# Mutating a minibinder against a Streptomycetaceae secreted protein

The target is a secreted protein from Streptomycetaceae.

Target sequence: MTGEGSAPGAPAAGTPEAGGFAVDARDGRVGRVVGRSGPNVRLRPPGGGPEWECPSEAVRPASRGVVLRARVAEANRESQLPR

Starting binder sequence: GPREEAQEIIMELLEEALDLLLELIRLIRNGANPKEAARLKSKLFSSIEKVTSRFRKSPPDAEFDTEFVEEFQQNFKNAAGNYEKKIEELQKAQ

The predicted pose of the binder on its target:
Amino acid sequence: MTGEGSAPGAPAAGTPEAGGFAVDARDGRVGRVVGRSGPNVRLRPPGGGPEWECPSEAVRPASRGVVLRARVAEANRESQLPR
Amino acid sequence: GPREEAQEIIMELLEEALDLLLELIRLIRNGANPKEAARLKSKLFSSIEKVTSRFRKSPPDAEFDTEFVEEFQQNFKNAAGNYEKKIEELQKAQ
Repeated sequence: MTGEGSAPGAPAAGTPEAGGFAVDARDGRVGRVVGRSGPNVRLRPPGGGPEWECPSEAVRPASRGVVLRARVAEANRESQLPR
Repeated sequence: GPREEAQEIIMELLEEALDLLLELIRLIRNGANPKEAARLKSKLFSSIEKVTSRFRKSPPDAEFDTEFVEEFQQNFKNAAGNYEKKIEELQKAQ
């Protein structure tokens, strides 16, 4: 039982890495992971607005299409910001 | 299958277009060479045309959201248009 069966810690399912996008399963909001605070993950909306906290158990990975849509929203917002 | 393959191709084209858009945004924000910014804008519009052409040629897919593809294309055109003025200003400063 010793050995390789205890592989280095895999990330918890449904908890994306910091800097990636996640879905808040409670209401379907999509946000970029910008930090963690105890049992919560802090998410930033890609189109702007206030960050919010989501319990880790409600955080879901974002699908490829969801990530792409979110990245487009961030880019579009950045293209409209003043210098 | 063929539907999954078509979806994969469209997603790859959309990701490529997004990478070009982000590169353009960063180039302009960093005090860009106007010729490089114009080149990236041209590549970005070409990428958007590839997405449009591929989408028209693909059979409708129940898993594709037509509104998503249209929104993606419109967002790219808006972003590219917003930078068009900045690119022209950089070229005139030479």

Every structure and binding effect described here is computed, and none is measured.

## Glu12Asp and Tyr83Val

What Glu12Asp and Tyr83Val produce together is much tighter predicted binding. In the binder's first helix, Glu12 only grazes target Arg64, whereas the shorter Asp12 forms a salt bridge with it. In the third helix, Tyr83 rests against target Ser79, which valine scarcely reaches. The new charge pair is a plausible cause, but neither mutation is tested alone. Both enter the baseline, the best design so far, on which the next variant is built.

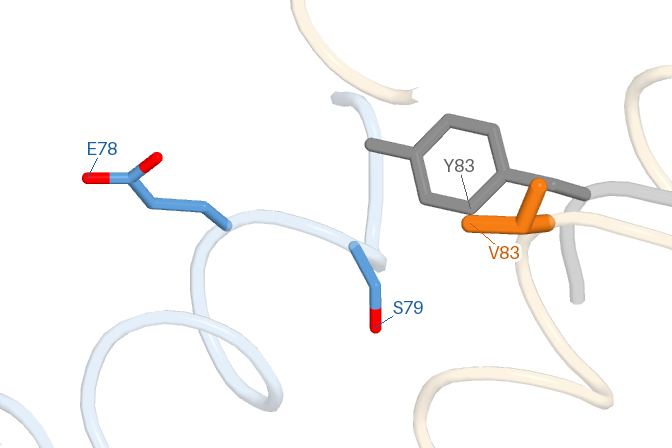
Tyr83Val near target Glu78 and Ser79, with the old side chain gray, the new one orange and target residues blue. Only one of the repeated predictions is pictured each time, with dashes for its possible hydrogen bonds; the discussion ignores those that don't recur across predictions.

## Met11Ile and Asp12Trp

Predicted binding by the variant with Met11Ile and Asp12Trp resembles that of the baseline. Met11 lies against target Arg64, Gly65 and Leu68; isoleucine keeps only the arginine contact, and Trp12 finds no stable partner. Elsewhere, binder Arg26 pairs with target Glu78 and binder Lys86 hydrogen-bonds to the backbone of target Ser79, perhaps offsetting the losses. Neither mutation is kept.

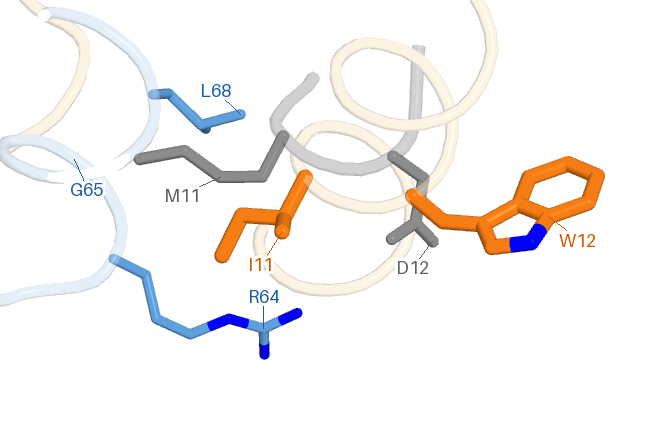
Met11Ile and Asp12Trp beside target Arg64, Gly65 and Leu68.

## Ile25Tyr and Asn82His

The variant carrying Ile25Tyr and Asn82His loses predicted affinity. Both original residues touch target Ser79, and Asn82 also hydrogen-bonds to it. Tyr25 makes its own bond to that serine and reaches target Ala75, while His82 touches target Ser79 and Gln80 without a hydrogen bond. Asparagine's bond may be the more valuable, although the two effects cannot be separated here. The baseline stands.

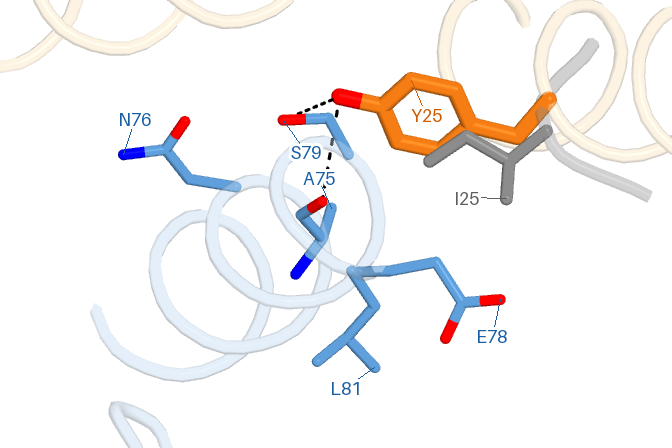
Ile25Tyr with target Ala75, Asn76, Glu78, Ser79 and Leu81.

## Asn82Gly

In the presence of Asn82Gly, modelled binding appears diminished. Glycine has no side chain, so both the hydrogen bond and the close fit with target Ser79 disappear. This suggests that the asparagine amide is useful, though glycine's flexibility may also loosen the third helix. Asn82 stays.

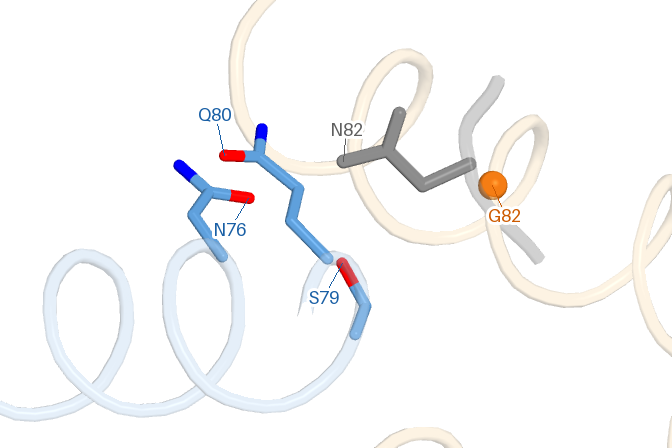
Asn82Gly facing target Asn76, Ser79 and Gln80.

## Ile25Lys

With Ile25Lys, the complex is predicted to form less readily. Lysine trades isoleucine's nonpolar contact with target Ser79 for hydrogen bonds to that serine and the backbone of target Ala75. Meanwhile, binder Leu22 leaves that alanine, and binder Arg29 loses its salt bridge to target Glu78. The new bonds apparently fail to repay these losses, and Ile25 remains.

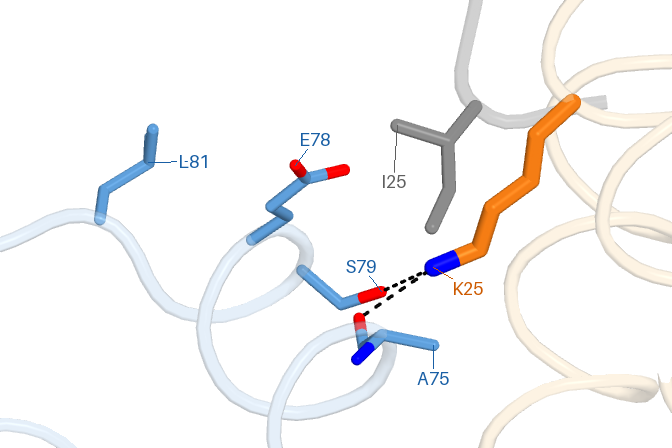
Ile25Lys near target Ala75, Glu78, Ser79 and Leu81.

## Glu71Gln

What Glu71Gln produces is essentially unaltered predicted binding. Glu71, in the binder's third helix, forms a salt bridge with target Arg69, while neutral glutamine makes no lasting contact. The bridge seems dispensable, perhaps because water competes well for charged groups. The mutation is not adopted.

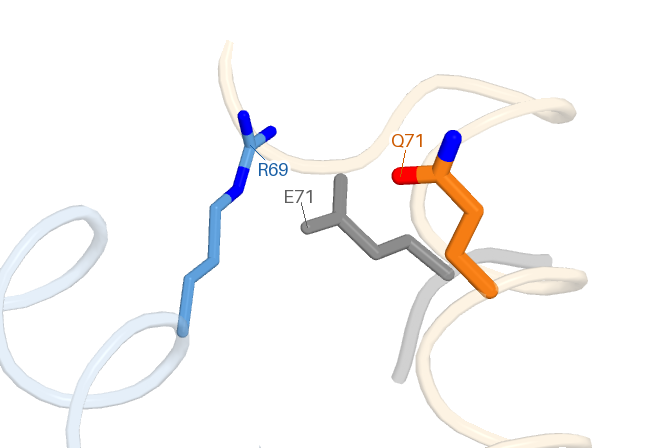
Glu71Gln opposite target Arg69.

## Glu15Leu

Computed binding by the Glu15Leu variant trails far behind that of the baseline. From the first helix, Glu15 forms salt bridges to target Arg64 and Arg71 while lying against target Leu68. Leucine cannot pair with either charge, which probably explains the drop. The variant cannot be placed reliably on the target, so its contacts are unknown. Glu15 is retained.

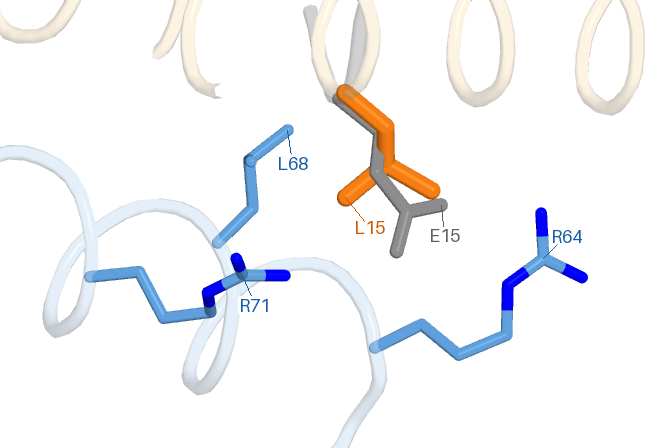
Glu15Leu with target Arg64, Leu68 and Arg71.

## Phe68Gly

The Phe68Gly variant gains predicted affinity. The ring of Phe68, in the third helix, sits against target Gly65 and Arg69; glycine merely brushes the arginine. With the ring gone, binder loop residues Glu63 and Phe64 reach target Gly65 and Leu68, respectively, and binder Arg26 pairs with target Glu78. Removing bulk may let the loop settle closer. Gly68 joins the baseline.

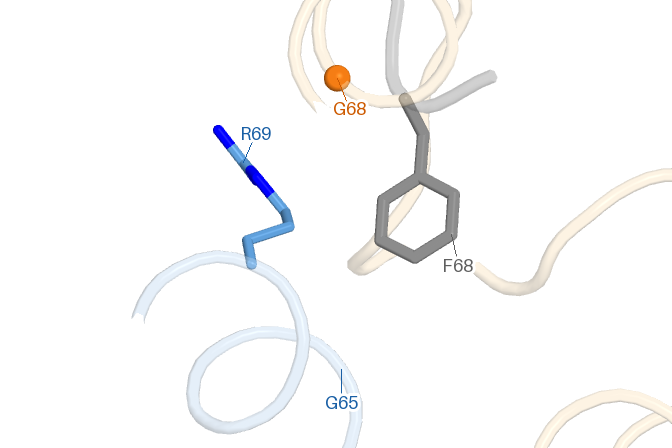
Phe68Gly beside target Gly65 and Arg69.

## Arg39Lys

In the presence of Arg39Lys, modelled binding appears unaffected. This position lies in the binder's second helix, and neither side chain engages the target. A swap that preserves charge away from the interface has little obvious reason to matter. The baseline keeps Arg39.

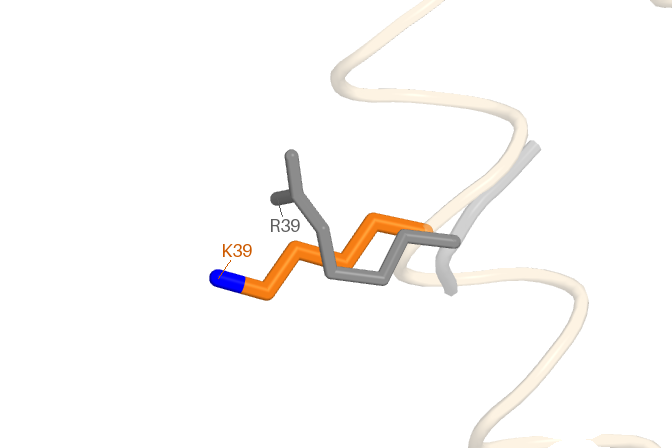
Arg39Lys, with no target residue close enough to draw.

## Glu63Asp

With Glu63Asp, the complex is expected to form about as readily. Both versions of this loop residue hydrogen-bond to target Ser63 and touch target Gly65. Aspartate adds contact with target Val66 and a backbone hydrogen bond to target Arg69, but binder Phe64 comes away from target Leu68. These changes may cancel, and Glu63 stays.

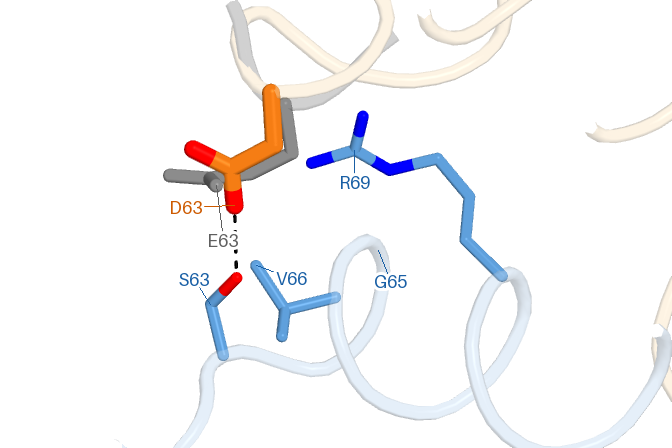
Glu63Asp among target Ser63, Gly65, Val66 and Arg69.

## Arg29Pro

What Arg29Pro produces is weaker predicted binding. Both residues touch target Arg83, so the local contacts do not explain the result. Proline lacks the backbone amide hydrogen that helices use and may distort the end of the first helix; binder Phe64 also loses touch with target Leu68. The mutation is dropped.

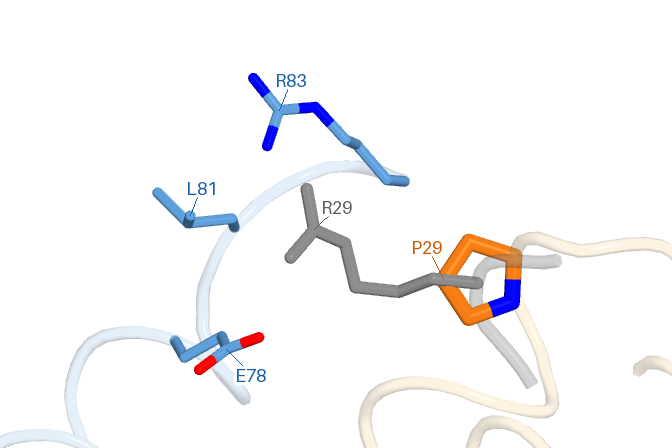
Arg29Pro near target Glu78, Leu81 and Arg83.

## Met11Glu and Asn75Gln

Predicted binding by the variant with Met11Glu and Asn75Gln trails that of the baseline. Glu11 keeps methionine's contacts with target Arg64 and Leu68 and adds a salt bridge to the arginine. In the third helix, Asn75 touches target Val72 and hydrogen-bonds to target Asn76, whereas Gln75 meets only target Ala73. Binder Leu14 and Phe64 also leave target Leu68. The losses seem to outweigh the bridge, and the baseline is unchanged.

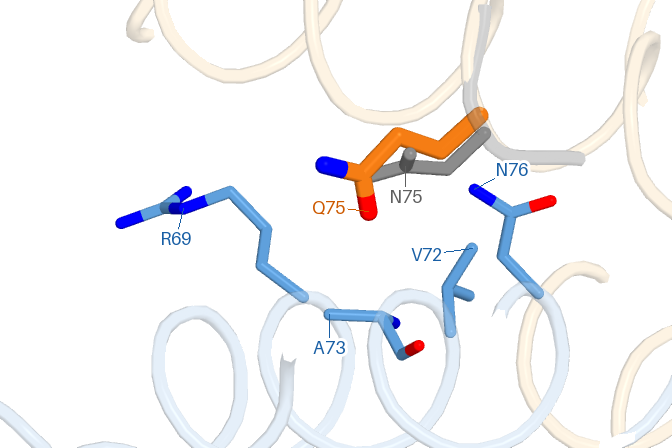
Asn75Gln with target Arg69, Val72, Ala73 and Asn76.

## Phe64Leu

The Phe64Leu variant roughly keeps its predicted affinity. The loop's phenylalanine lies across target Gly65, Leu68 and Arg69, while leucine holds none of them. A new salt bridge between binder Asp65 and target Arg69 may compensate, suggesting an adaptable loop. Phe64 is kept.

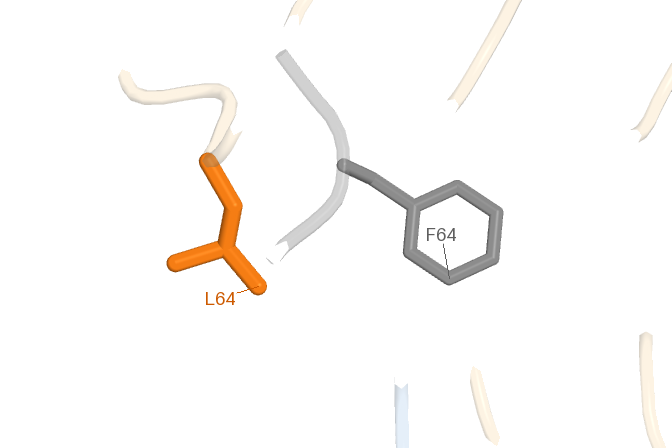
Phe64Leu, with the old binder overlaid on the new pose and no target residue close enough to draw.

## Met11Glu, Ala62Lys and Phe76Ala

In the presence of Met11Glu, Ala62Lys and Phe76Ala, modelled binding appears greatly diminished. Glu11 again pairs with target Arg64, and loop position 62 has no stable partner before or after. Trimming Phe76 removes a third-helix contact with target Val72. The binder also shifts, and its Ile25 and Arg26 let go of target Ala75 and Glu78, respectively. The missing ring is a likely cause, but no variant isolates it. All three mutations are set aside.

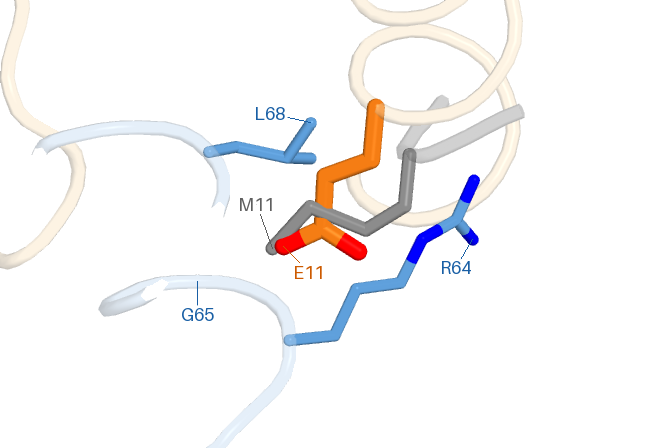
Met11Glu beside target Arg64, Gly65 and Leu68.

## Met11Glu, Leu14Gln and Asn75Gln

With Met11Glu, Leu14Gln and Asn75Gln, the complex is predicted to form more readily. Glu11 preserves the contacts with target Arg64 and Leu68, while Gln14 only skims Leu68 of the target, against which Leu14 rests. Gln75 retains asparagine's contact with target Val72 and hydrogen bond to target Asn76, and adds target Ala73. Binder Asp65 and Glu71 gain contacts with target Arg69 as binder Phe64 withdraws from it.

Met11Glu and Asn75Gln without Leu14Gln weaken predicted binding from the same baseline, so Leu14Gln makes the difference in this combination, possibly by letting the helices seat differently. Its effect alone is unknown. All three enter the baseline.

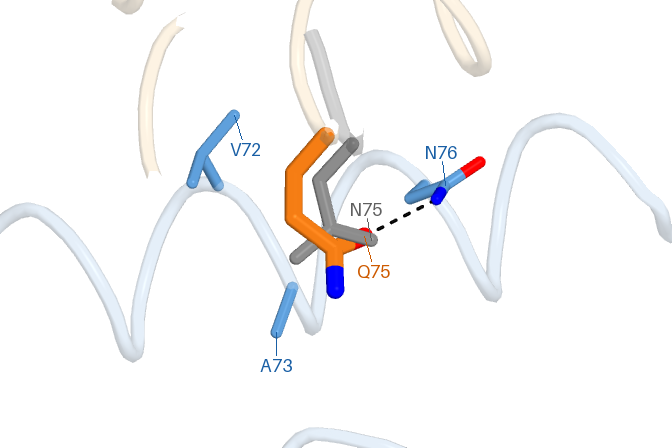
Asn75Gln facing target Val72, Ala73 and Asn76.

## Phe72Leu

What Phe72Leu produces is weaker computed binding. Either side chain reaches target Leu68, Arg69 and Val72 from the third helix. However, salt bridges from binder Glu15 to target Arg71 and binder Glu71 to target Arg69 disappear, although binder Glu11 gains one with target Arg64. The larger ring may hold a spacing that suits the surrounding pairs. Phe72 remains.

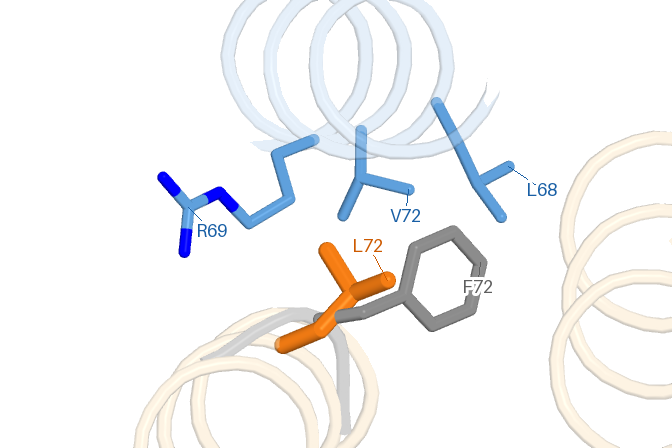
Phe72Leu against target Leu68, Arg69 and Val72.

## Ala79Val and Asn82Val

Predicted binding by the variant with Ala79Val and Asn82Val falls short of the baseline's. Val79 touches target Asn76 as alanine does, but Val82 cannot hydrogen-bond to target Ser79 and hardly reaches it. Binder Gln75 also loses its contacts. Crowding at position 79 may contribute, as may the missing amide, consistent with Asn82Gly. Neither valine is kept.

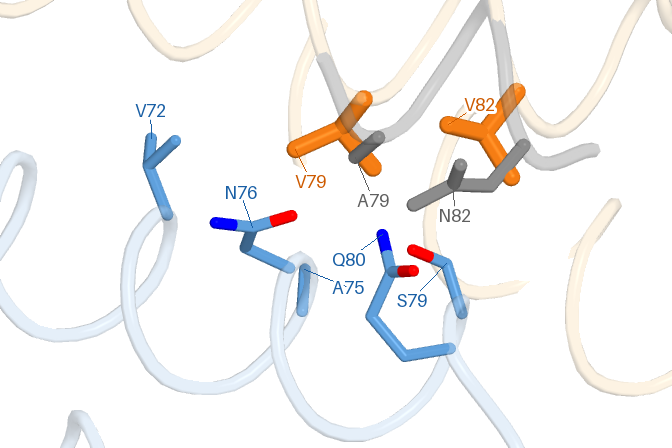
Ala79Val and Asn82Val near target Val72, Ala75, Asn76, Ser79 and Gln80.

## Asp19Lys and Leu20Arg

The variant carrying Asp19Lys and Leu20Arg keeps about the same predicted affinity. Lys19 gives up aspartate's salt bridge to target Arg71, and neighboring position 20 engages the target in neither form. The loss may be tolerated because binder Glu15 also pairs with that arginine. The baseline stands.

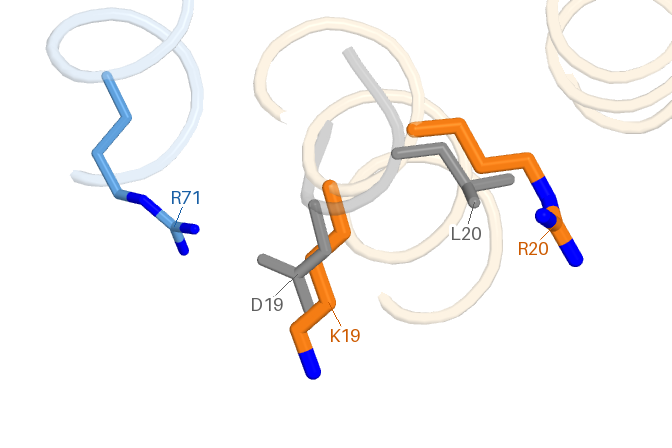
Asp19Lys and Leu20Arg with target Arg71.

## Ser46Lys

In the presence of Ser46Lys, modelled binding appears unaffected. Neither residue makes lasting contact from the second helix, so the added charge presumably has little influence on the target. The mutation is not carried forward.

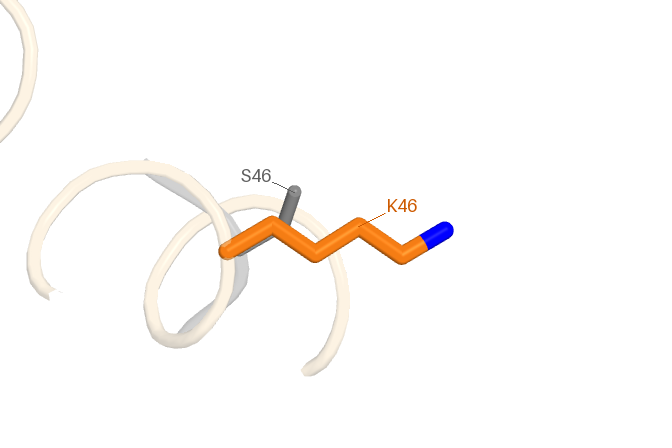
Ser46Lys, with no target residue near enough to show.

## The resulting design and what the target wants

The best design overall carries Met11Glu, Glu12Asp, Leu14Gln, Phe68Gly, Asn75Gln and Tyr83Val. Its predicted binding is far better than the starting binder's, and its interface is modelled with confidence.

Final binder sequence: GPREEAQEIIEDLQEEALDLLLELIRLIRNGANPKEAARLKSKLFSSIEKVTSRFRKSPPDAEFDTEGVEEFQQQFKNAAGNVEKKIEELQKAQ

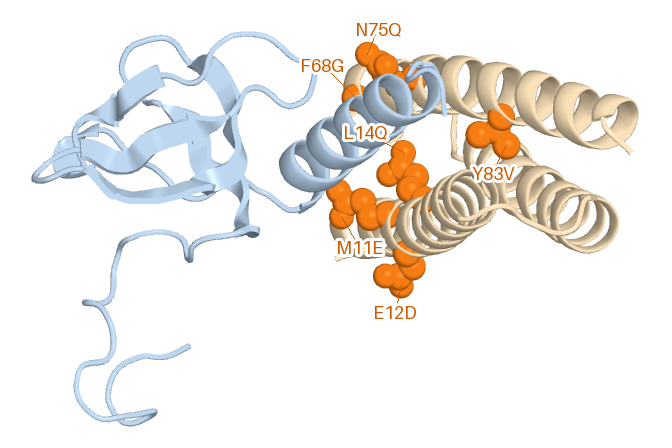
The final complex, with the target pale blue, the binder pale orange and side chains that differ from the start as orange spheres.

The predictions favor acidic residues on the binder's first helix facing target Arg64 and Arg71, above all Glu15, with Asp12 as likely support. They favor nonpolar cover around target Val72, supplied by binder Leu18, Phe72 and Phe76; an aromatic ring is preferred at 72 and probably at 76. Farther along, they favor binder Ile25 against target Ala75, and amides at binder positions 75 and 82 that hydrogen-bond to target Asn76 and Ser79. Glycine is preferred to phenylalanine at binder position 68, and the Glu11 and Gln75 pair is favored only alongside Gln14.

In the binder, the predictions argue against leucine at 15, lysine at 25, proline at 29, shrinking the central aromatic residues and replacing Asn82. Salt bridges from binder positions 19 and 71 look optional, and the second-helix mutations tried offer no predicted gain.